The target is a DUF4926 domain-containing protein, and the binder is a nanobody.

Target sequence: MNELDVVELAVDVPEEGVKAGEVGTIVLVHGNPVEAYEVEFVNPDGSTLAMFALRPEQIRPVAKPAN

Starting nanobody, the first baseline: QVQLQESGGGLVQPGGSLRLSCAASGLTFGINMLSWYRQAPGKERELVATTLLGSPVSQYADSVKGRFTISRDNAKNTVSLQMNSLKPEDTAVYYCNLESYSGRTGYEYWGQGTQVTVSS

Computed backbone of the complex, before any changes:
């Protein structure tokens, strides 16, 4: 997974106000090899809902639109 | 309806500059990523640059890093590609592409393209 990949939260993170199934965008990759991904979650109006670091096992990729 | 309109293409000499613009209208809420692609005759379409419309995060193809800059104007809903130090290998049709996500569902939109020709 890379910067600007769209991902889905696999677990609840109630301290950040987001639940499993929430969709966000990777805005930064931490570490090499990867230790964490900084993910931005947005409100319906496109404003930032939350942005925080997640471990790789806490997210899963969302399929890109069909070619 | 989402619509994308490219402009700014043309003929320029090697070492010159051009600025492309993509006007986006009809955007929906959610995650929106705007990319520039290019396709030269006889080649596959390749990604040039991407920006997230909600955040200042951008990525570039290695072949254009340091020469091209993607930027957005939130007031005009436009995204621009500043192309400096142009080379003949930059000759291509340049396309604006939008990936838009509503939850897990993604949608893709393309503009019609603008020709960039770098030649003496």
């Amino acid at each position: 997974m890379n910067e600007l990949d769209v991902v889905e939260l696999a677990v609840d993170v109630p301290e950040e106000g987001v639940k499993a199934g929430e969709v966000g965008t990777i805005v930064l990759v931490h570490g090499n090899p990867v230790e964490a991904y900084e993910v931005e979650f947005v409100n319906p109006d496109g404003s930032t809902l939350a942005m925080f670091a997640l471990r790789p096992e806490q997210i899963r990729p969302v399929a890109k639109p069909a070619n | 309806q989402v619509q994308l309109q490219e402009s700014g293409g043309g003929l320029v000499q090697p070492g010159g500059s051009l600025r492309l613009s993509c006007a986006a209208s009809g955007l929906t809420f959610g995650i929106n990523m705007l990319s520039w692609y290019r396709q030269a005759p006889g080649k596959e379409r390749e990604l040039v640059a991407t920006t997230l419309l909600g955040s200042p995060v951008s990525q570039y193809a290695d072949s254009v890093k340091g020469r091209f800059t993607i930027s957005r104007d939130n007031a005009k809903n436009t995204v621009s590609l500043q192309m400096n130090s142009l080379k003949p290998e930059d000759t291509a049709v340049y396309y604006c592409n939008l990936e838009s996500y509503s939850g897990r569902t993604g949608y893709e939109y393309w503009g019609q393209g603008t020709q960039v020709t770098v030649s003496s």

Every structure and every binding outcome described here is computed from predicted structures; none has been measured. Numbering runs sequentially along each chain.

Take S55K+G106Y, one substitution in CDR2 and one in CDR3. Does this mutant rank better or worse than the baseline?

Prediction: It ranks worse, so the baseline stays. Ser55 hydrogen-bonds to the target's Glu40; Lys55 forms a salt bridge there and adds a hydrogen bond to Thr48. Tyr106 rests on target Lys64 and Pro65, where Gly106 only grazes Pro65. Elsewhere, however, the binder's Glu99 and Tyr101 both lose contact with Pro65, and Tyr101 also leaves Val62. That lost CDR3 contact may outweigh the new charge pair.

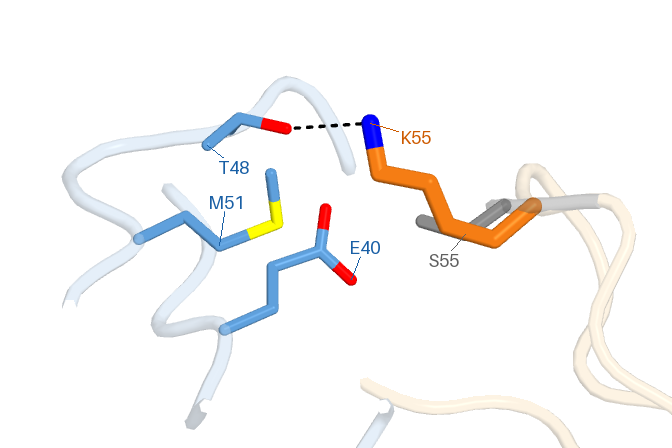
Close-up of S55K, with the old side chain in gray, the new one in orange, and target residues Glu40, Thr48 and Met51 in blue. Only one of the repeated predictions is pictured each time, with dashes for its possible hydrogen bonds; the text counts only contacts that most of the models share.

Now add a CDR3 substitution to that pair: S55K+E99L+G106Y. Where does the triple mutant land?

Prediction: Worse than the baseline again, and it is set aside. Glu99 starts with a salt bridge to the target's Lys64 and contact with Pro65; Leu99 merely brushes Val6. Lys55 and Tyr106 make their new contacts, but the whole pose shifts, and Ile31 in CDR1 loses Val23 and Gly24. Leucine carries no charge, so it probably gives up the attraction to Lys64 while finding little greasy surface in exchange.

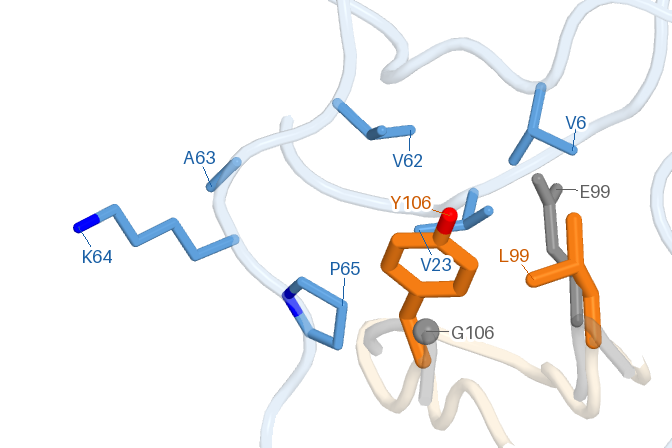
Close-up of G106Y and E99L, the old binder laid onto the new pose, with target residues Val6, Val23, Val62, Ala63, Lys64 and Pro65.

Three CDR3 positions change in E99M+Y107W+E108I. What happens to the ranking?

Prediction: Hardly anything: the mutant ranks level with the baseline, which is kept. Met99 loses the salt bridge to Lys64 and only skims Lys64 and Pro65. Trp107 grazes Pro65 just as Tyr107 does. Ile108 keeps Glu108's contact with Pro65 and also reaches the target's Asn67, which may offset the lost charge pair.

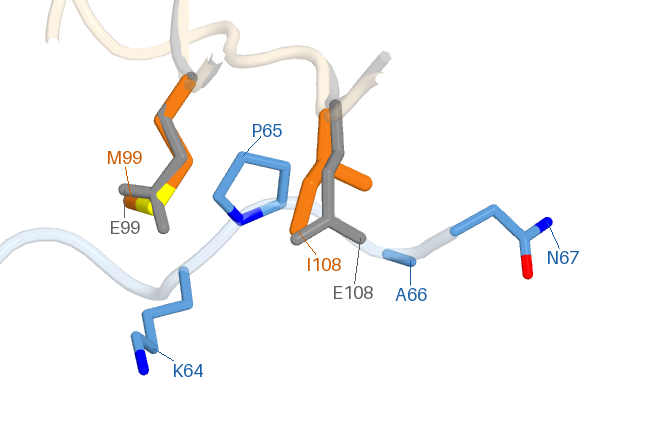
Close-up of E108I and E99M, with target residues Lys64, Pro65, Ala66 and Asn67.

N32K+S55K puts one new lysine in CDR1 and another in CDR2. Better or worse?

Prediction: This mutant ranks worse, and the baseline is unchanged. Position 32 has no steady target contact before or after. Lys55 again pairs with Glu40 and bonds to Thr48, while Tyr101 again loses the target's Val62. As that loss also accompanies the first mutant, it may be part of the cost, though the contacts do not prove it.

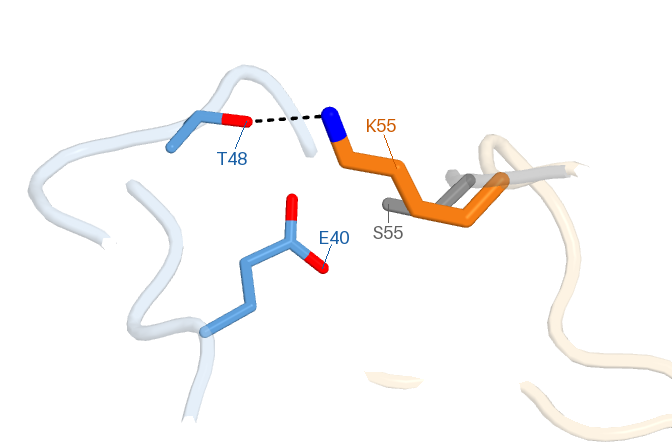
Close-up of S55K, with target residues Glu40 and Thr48.

T50S+R104Y trims a CDR2 side chain and swaps a charged CDR3 residue for an aromatic one. How does it fare?

Prediction: It ranks far worse, and the baseline holds. Thr50 normally touches the target's Leu4, and Arg104 forms a salt bridge with Glu8. In the mutant the model settles on no binding arrangement, so new contacts cannot be read. Tyrosine lacks the positive charge that Glu8 attracts, a likely part of the problem, but the two substitutions are not separated.

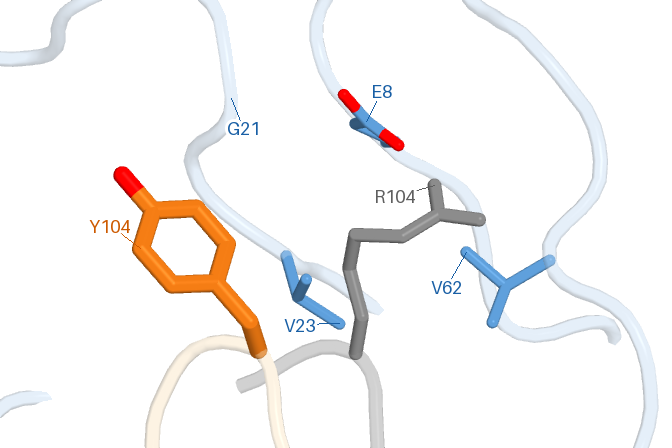
Close-up of R104Y, with target residues Glu8, Gly21, Val23 and Val62.

Y101L+R104P changes two CDR3 residues. Can the interface absorb it?

Prediction: No, this mutant ranks far worse and is dropped. Tyr101 rests on the target's Val6, Val62 and Pro65, and Arg104 pairs with Glu8. Once more the binding pose is unresolved. Proline, like tyrosine before it, cannot supply a positive charge for Glu8, although Y101L may matter as much.

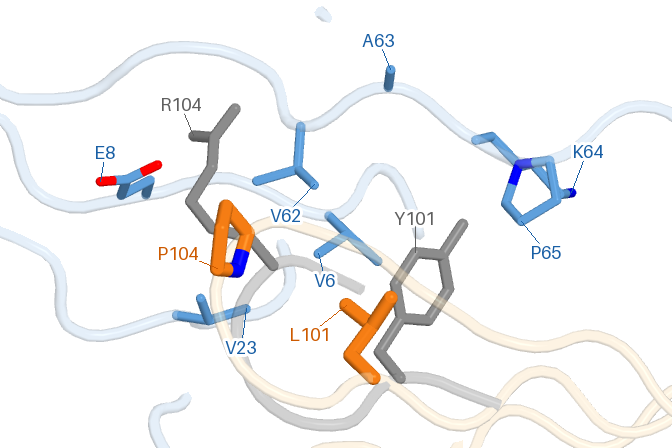
Close-up of Y101L and R104P, with target residues Val6, Glu8, Val23, Val62, Ala63, Lys64 and Pro65.

M33I+G54S+G106Y spans CDR1, CDR2 and CDR3. Does it move up or down?

Prediction: It ranks better and becomes the new baseline. Ile33 only lightly touches Leu4 and Val6, less than Met33's contact with Leu4. Ser54 gains a hydrogen bond to the target's Glu40, and Tyr106 settles on Lys64 and Pro65. Glu99 and Tyr101 lose Pro65, but Tyr101 keeps Val62. Serine's polar side chain offers Glu40 a partner that glycine lacks, which plausibly helps.

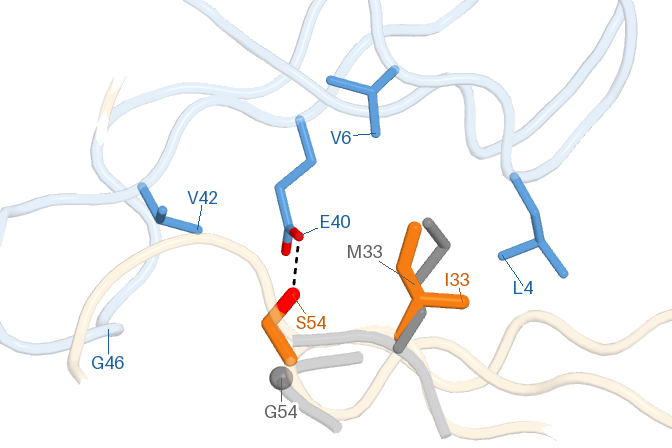
Close-up of M33I and G54S, with target residues Leu4, Val6, Glu40, Val42 and Gly46.

From this baseline, S102Y+R104K changes two more CDR3 positions. What is the result?

Prediction: The mutant ranks better and is carried forward. Ser102 has no steady contact, whereas Tyr102 lies against the target's Pro44. Lys104 preserves the salt bridge with Glu8 and sits closer against it. Gly30 in CDR1 gains a backbone-to-backbone hydrogen bond with Pro44, while Phe29 loses most of its contact there. The aromatic ring at 102 probably suits the proline, but the two substitutions share the credit.

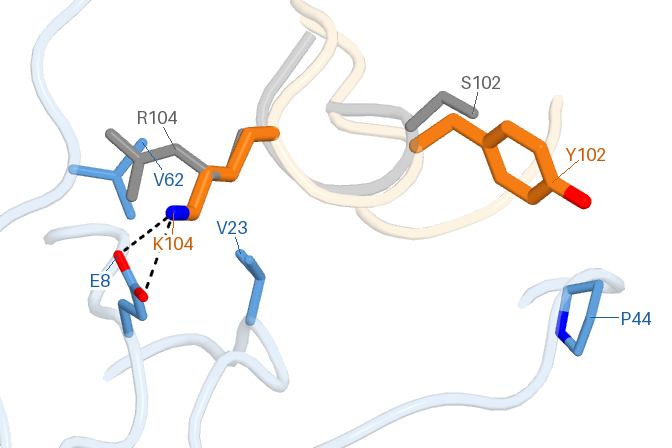
Close-up of R104K and S102Y, with target residues Glu8, Val23, Pro44 and Val62.

F29E+N32R+E99Q+Y106P alters two CDR1 and two CDR3 residues. Which way does it go?

Prediction: It ranks worse, leaving the baseline in place. Glu29 rests on the target's Pro44, Arg32 grazes Asp45 and Gly46, and Pro106 keeps Tyr106's contacts with Lys64 and Pro65. Against this, Tyr102 leaves Pro44, and Gln99 trades the Lys64 salt bridge for contact with Pro65. Losing that charge pair may hurt, since glutamine is neutral, but four substitutions share the result.

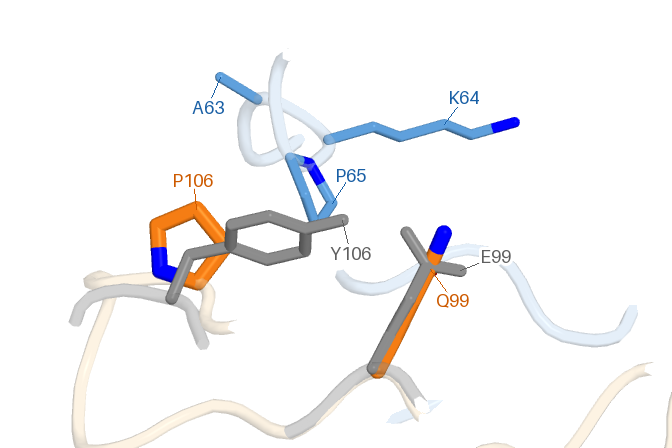
Close-up of Y106P and E99Q, with target residues Ala63, Lys64 and Pro65.

S58T+Y102R+T105V+Y106L touches CDR2 once and CDR3 three times. Better or worse?

Prediction: Worse, so the baseline survives. Thr58 skims Glu3 and Leu4 as Ser58 does, position 105 stays out of contact, and Leu106 retains Lys64 and Pro65. The clearest change is at 102: Tyr102 rests on the target's Pro44, but Arg102 finds no steady partner, and Gly30's backbone bond to Pro44 disappears too. Losing the aromatic contact may explain the drop, even though Phe29 moves onto Pro44 and Asp45.

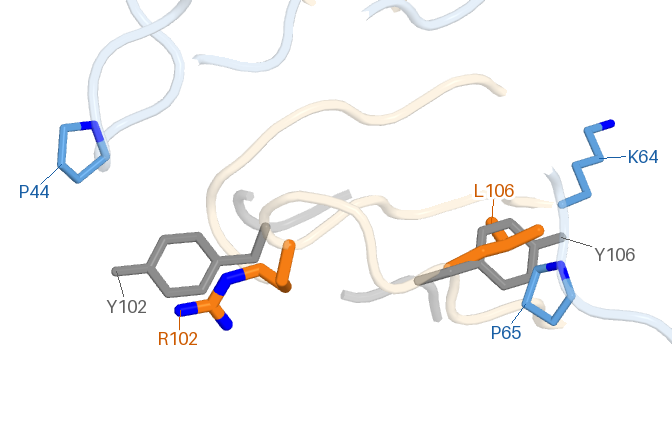
Close-up of Y106L and Y102R, with target residues Pro44, Lys64 and Pro65.

I31L+S54G+Y101D+Y106F changes all three CDRs. How well is it tolerated?

Prediction: Badly: it ranks far worse and is discarded. The baseline has Ile31 on Val6, Val23 and Gly24, Ser54 bonded to Glu40, Tyr101 on Val6 and Val62, and Tyr106 on Lys64 and Pro65. The mutant yields no trustworthy pose. Aspartate's negative charge is a poor match for the target's greasy valines, so Y101D is a reasonable suspect, not an isolated cause.

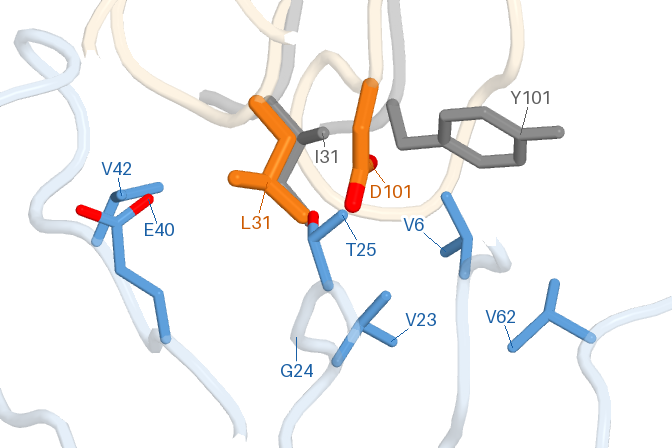
Close-up of I31L and Y101D, the variant laid onto the earlier design's pose, with target residues Val6, Val23, Gly24, Thr25, Glu40, Val42 and Val62.

T28I+E99L pairs a CDR1 substitution with a CDR3 one seen before. Does the ranking change?

Prediction: This time it ranks better and sets the new baseline. Position 28 makes no steady contact either way. Leu99 gives up the Lys64 salt bridge but now sits on the target's Pro65. Tyr101's side chain gains a hydrogen bond to the backbone of Ala63, Tyr106 reaches Ala63, and Lys104 touches Val62; Tyr102 lets go of Pro44. Leucine's greasy match to Pro65 may repay the lost charge, as it could not when it missed that proline.

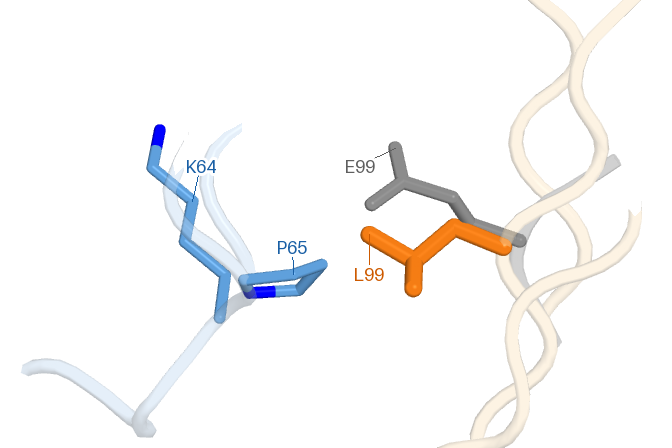
Close-up of E99L, with target residues Lys64 and Pro65.

F29W+L52I+S55G+K104R covers all three CDRs with mostly mild swaps. What follows?

Prediction: The mutant ranks far worse, and the baseline remains. Trp29 rests on Pro44, Ile52 adds Leu4 to its contact with Thr25, and Arg104 keeps the Glu8 salt bridge while losing Val62. Ile31 loses Val6. Gly55 has no side chain with which to hydrogen-bond to the target's Glu40, a likely cost, yet these contacts do not fully account for so large a fall.

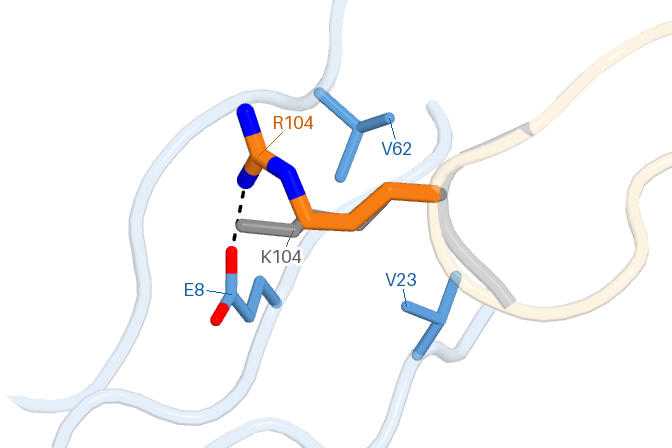
Close-up of K104R, with target residues Glu8, Val23 and Val62.

N32K+S55K+S58T+Y102R brings back several substitutions met earlier. Do they behave the same way here?

Prediction: They do not: together they rank better, and the mutant becomes the baseline. Lys55 forms its salt bridge with Glu40, bonds to Thr48 and rests on Met51. Lys32 grazes Asp45 and Gly46, Thr58 changes little, and Arg102 replaces a tyrosine that no longer has a steady contact. Phe29 settles on Pro44. Lysine's positive charge suits Glu40, but S55K ranks worse in earlier company, so its benefit seems to depend on its surroundings.

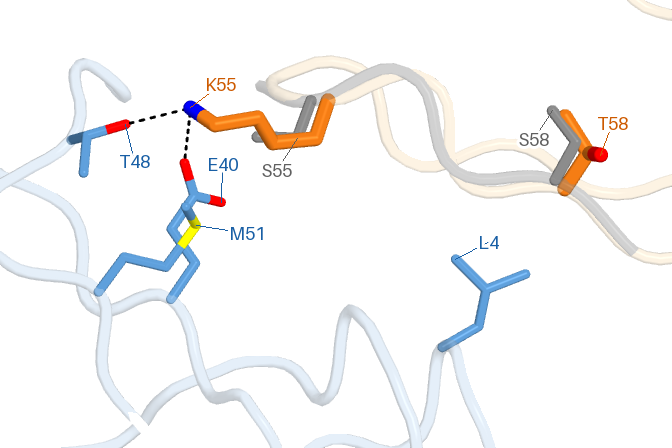
Close-up of S55K and S58T, with target residues Leu4, Glu40, Thr48 and Met51.

Y101L+Y106K removes two CDR3 tyrosines. What does that do?

Prediction: It ranks far worse, and the baseline stands. Tyr101 touches Val6 and Val62 and hydrogen-bonds to Ala63's backbone; Tyr106 covers Ala63, Lys64 and Pro65. No dependable pose emerges for the mutant. Leucine's side chain cannot make a hydrogen bond, which may contribute, though Y106K also puts a positive charge near the target's Lys64.

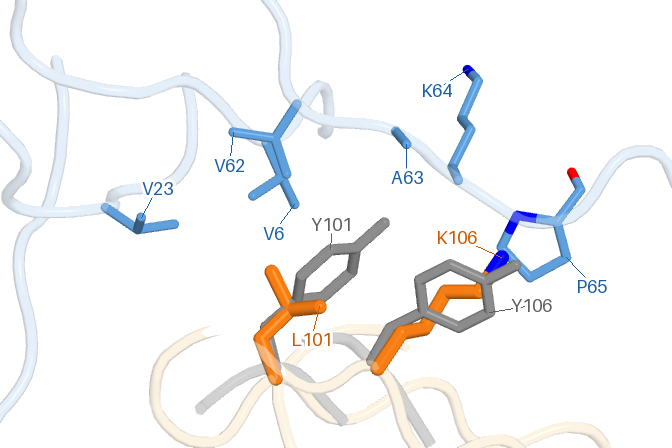
Close-up of Y101L and Y106K, the variant laid onto the earlier design's pose, with target residues Val6, Val23, Val62, Ala63, Lys64 and Pro65.

K32Y+K55R+V57T+Y106L makes one CDR1, two CDR2 and one CDR3 substitution. Up or down?

Prediction: Down: it ranks far worse and is not adopted. The baseline's Lys55 holds Glu40, Val57 lies on Glu3, Leu4 and Val27, and Tyr106 covers Ala63 to Pro65. The mutant's pose is unresolved. Arg55 keeps the positive charge, so a lost charge there is not the explanation; the more polar Thr57 may fit Leu4 and Val27 less well.

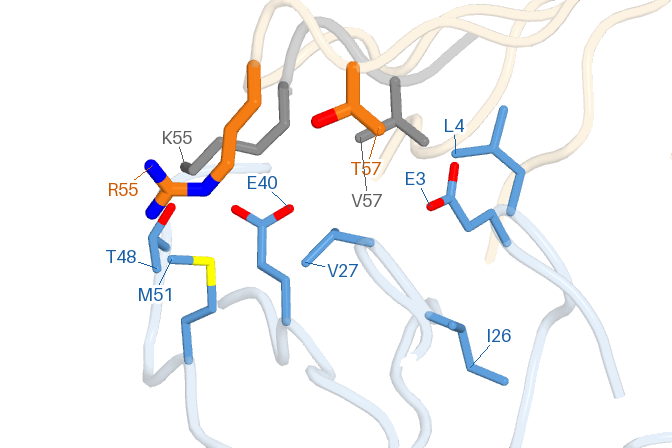
Close-up of K55R and V57T, with target residues Glu3, Leu4, Ile26, Val27, Glu40, Thr48 and Met51.

S54Q+G103V enlarges one CDR2 and one CDR3 side chain. Does the extra size help?

Prediction: No, the mutant ranks far worse than the baseline. Ser54's hydrogen bond to Glu40 is gone, and Gln54 only brushes Glu40, Val42 and Gly46. Val103 skims Val23 as Gly103 does. Lys55 loses its bond to Thr48, Val57 leaves Glu3, and Tyr101 loses Ala63's backbone. The bulkier glutamine may disturb its neighbours, although G103V is not ruled out.

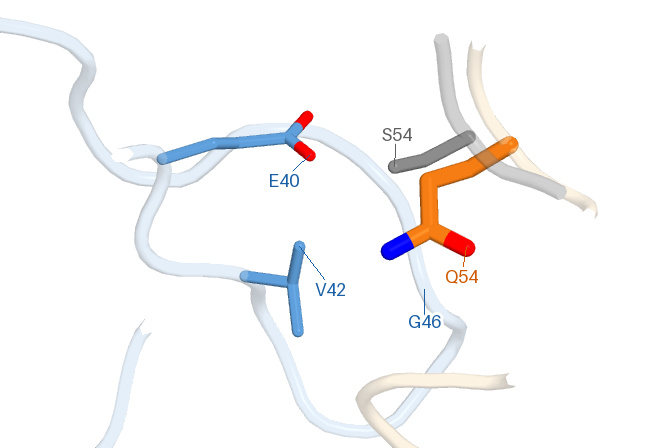
Close-up of S54Q, with target residues Glu40, Val42 and Gly46.

The best design overall is therefore the N32K+S55K+S58T+Y102R mutant, with the earlier gains it inherits. It is predicted to rank far better than the starting nanobody.

Final sequence: QVQLQESGGGLVQPGGSLRLSCAASGLIFGIKILSWYRQAPGKERELVATTLLSKPVTQYADSVKGRFTISRDNAKNTVSLQMNSLKPEDTAVYYCNLLSYRGKTYYEYWGQGTQVTVSS

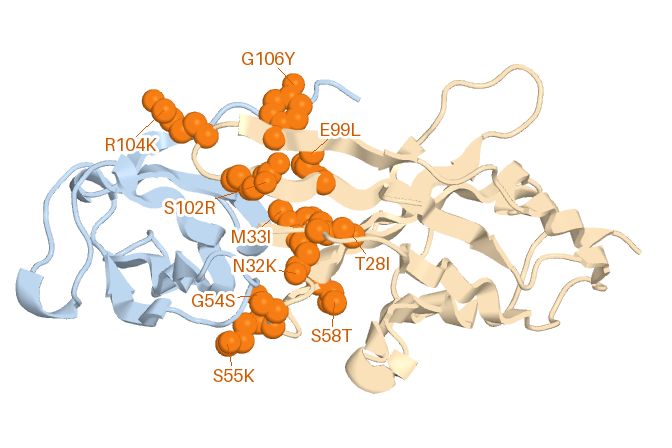
The whole final complex, with the target in pale blue, the binder in pale orange, and side chains that differ from the start as orange spheres.

What does this target want from a binder? The predictions favor a CDR3 that joins greasy contact to one positive charge. Tyr101 belongs against Val6 and Val62; every mutant replacing it, with leucine or aspartate, ranks far worse, though always alongside other substitutions. Position 104 favors lysine or arginine facing Glu8, while the mutants with tyrosine or proline there fall sharply. Tyr106 suits the Ala63 to Pro65 stretch, and Leu99 helps when it reaches Pro65.

In CDR2, position 54 favors a small polar serine near Glu40: mutants with glycine or glutamine fare far worse. Lys55 can pair with Glu40, but only in the right context, and greasy Val57 suits Leu4 and Val27. In CDR1, Phe29 and Gly30 meet Pro44, while Ile31 covers Val23 and Gly24. The predictions advise against a negative charge at 101, loss of the positive charge at 104, and extra bulk at 54. Because most substitutions arrive together, these remain leanings, not proofs.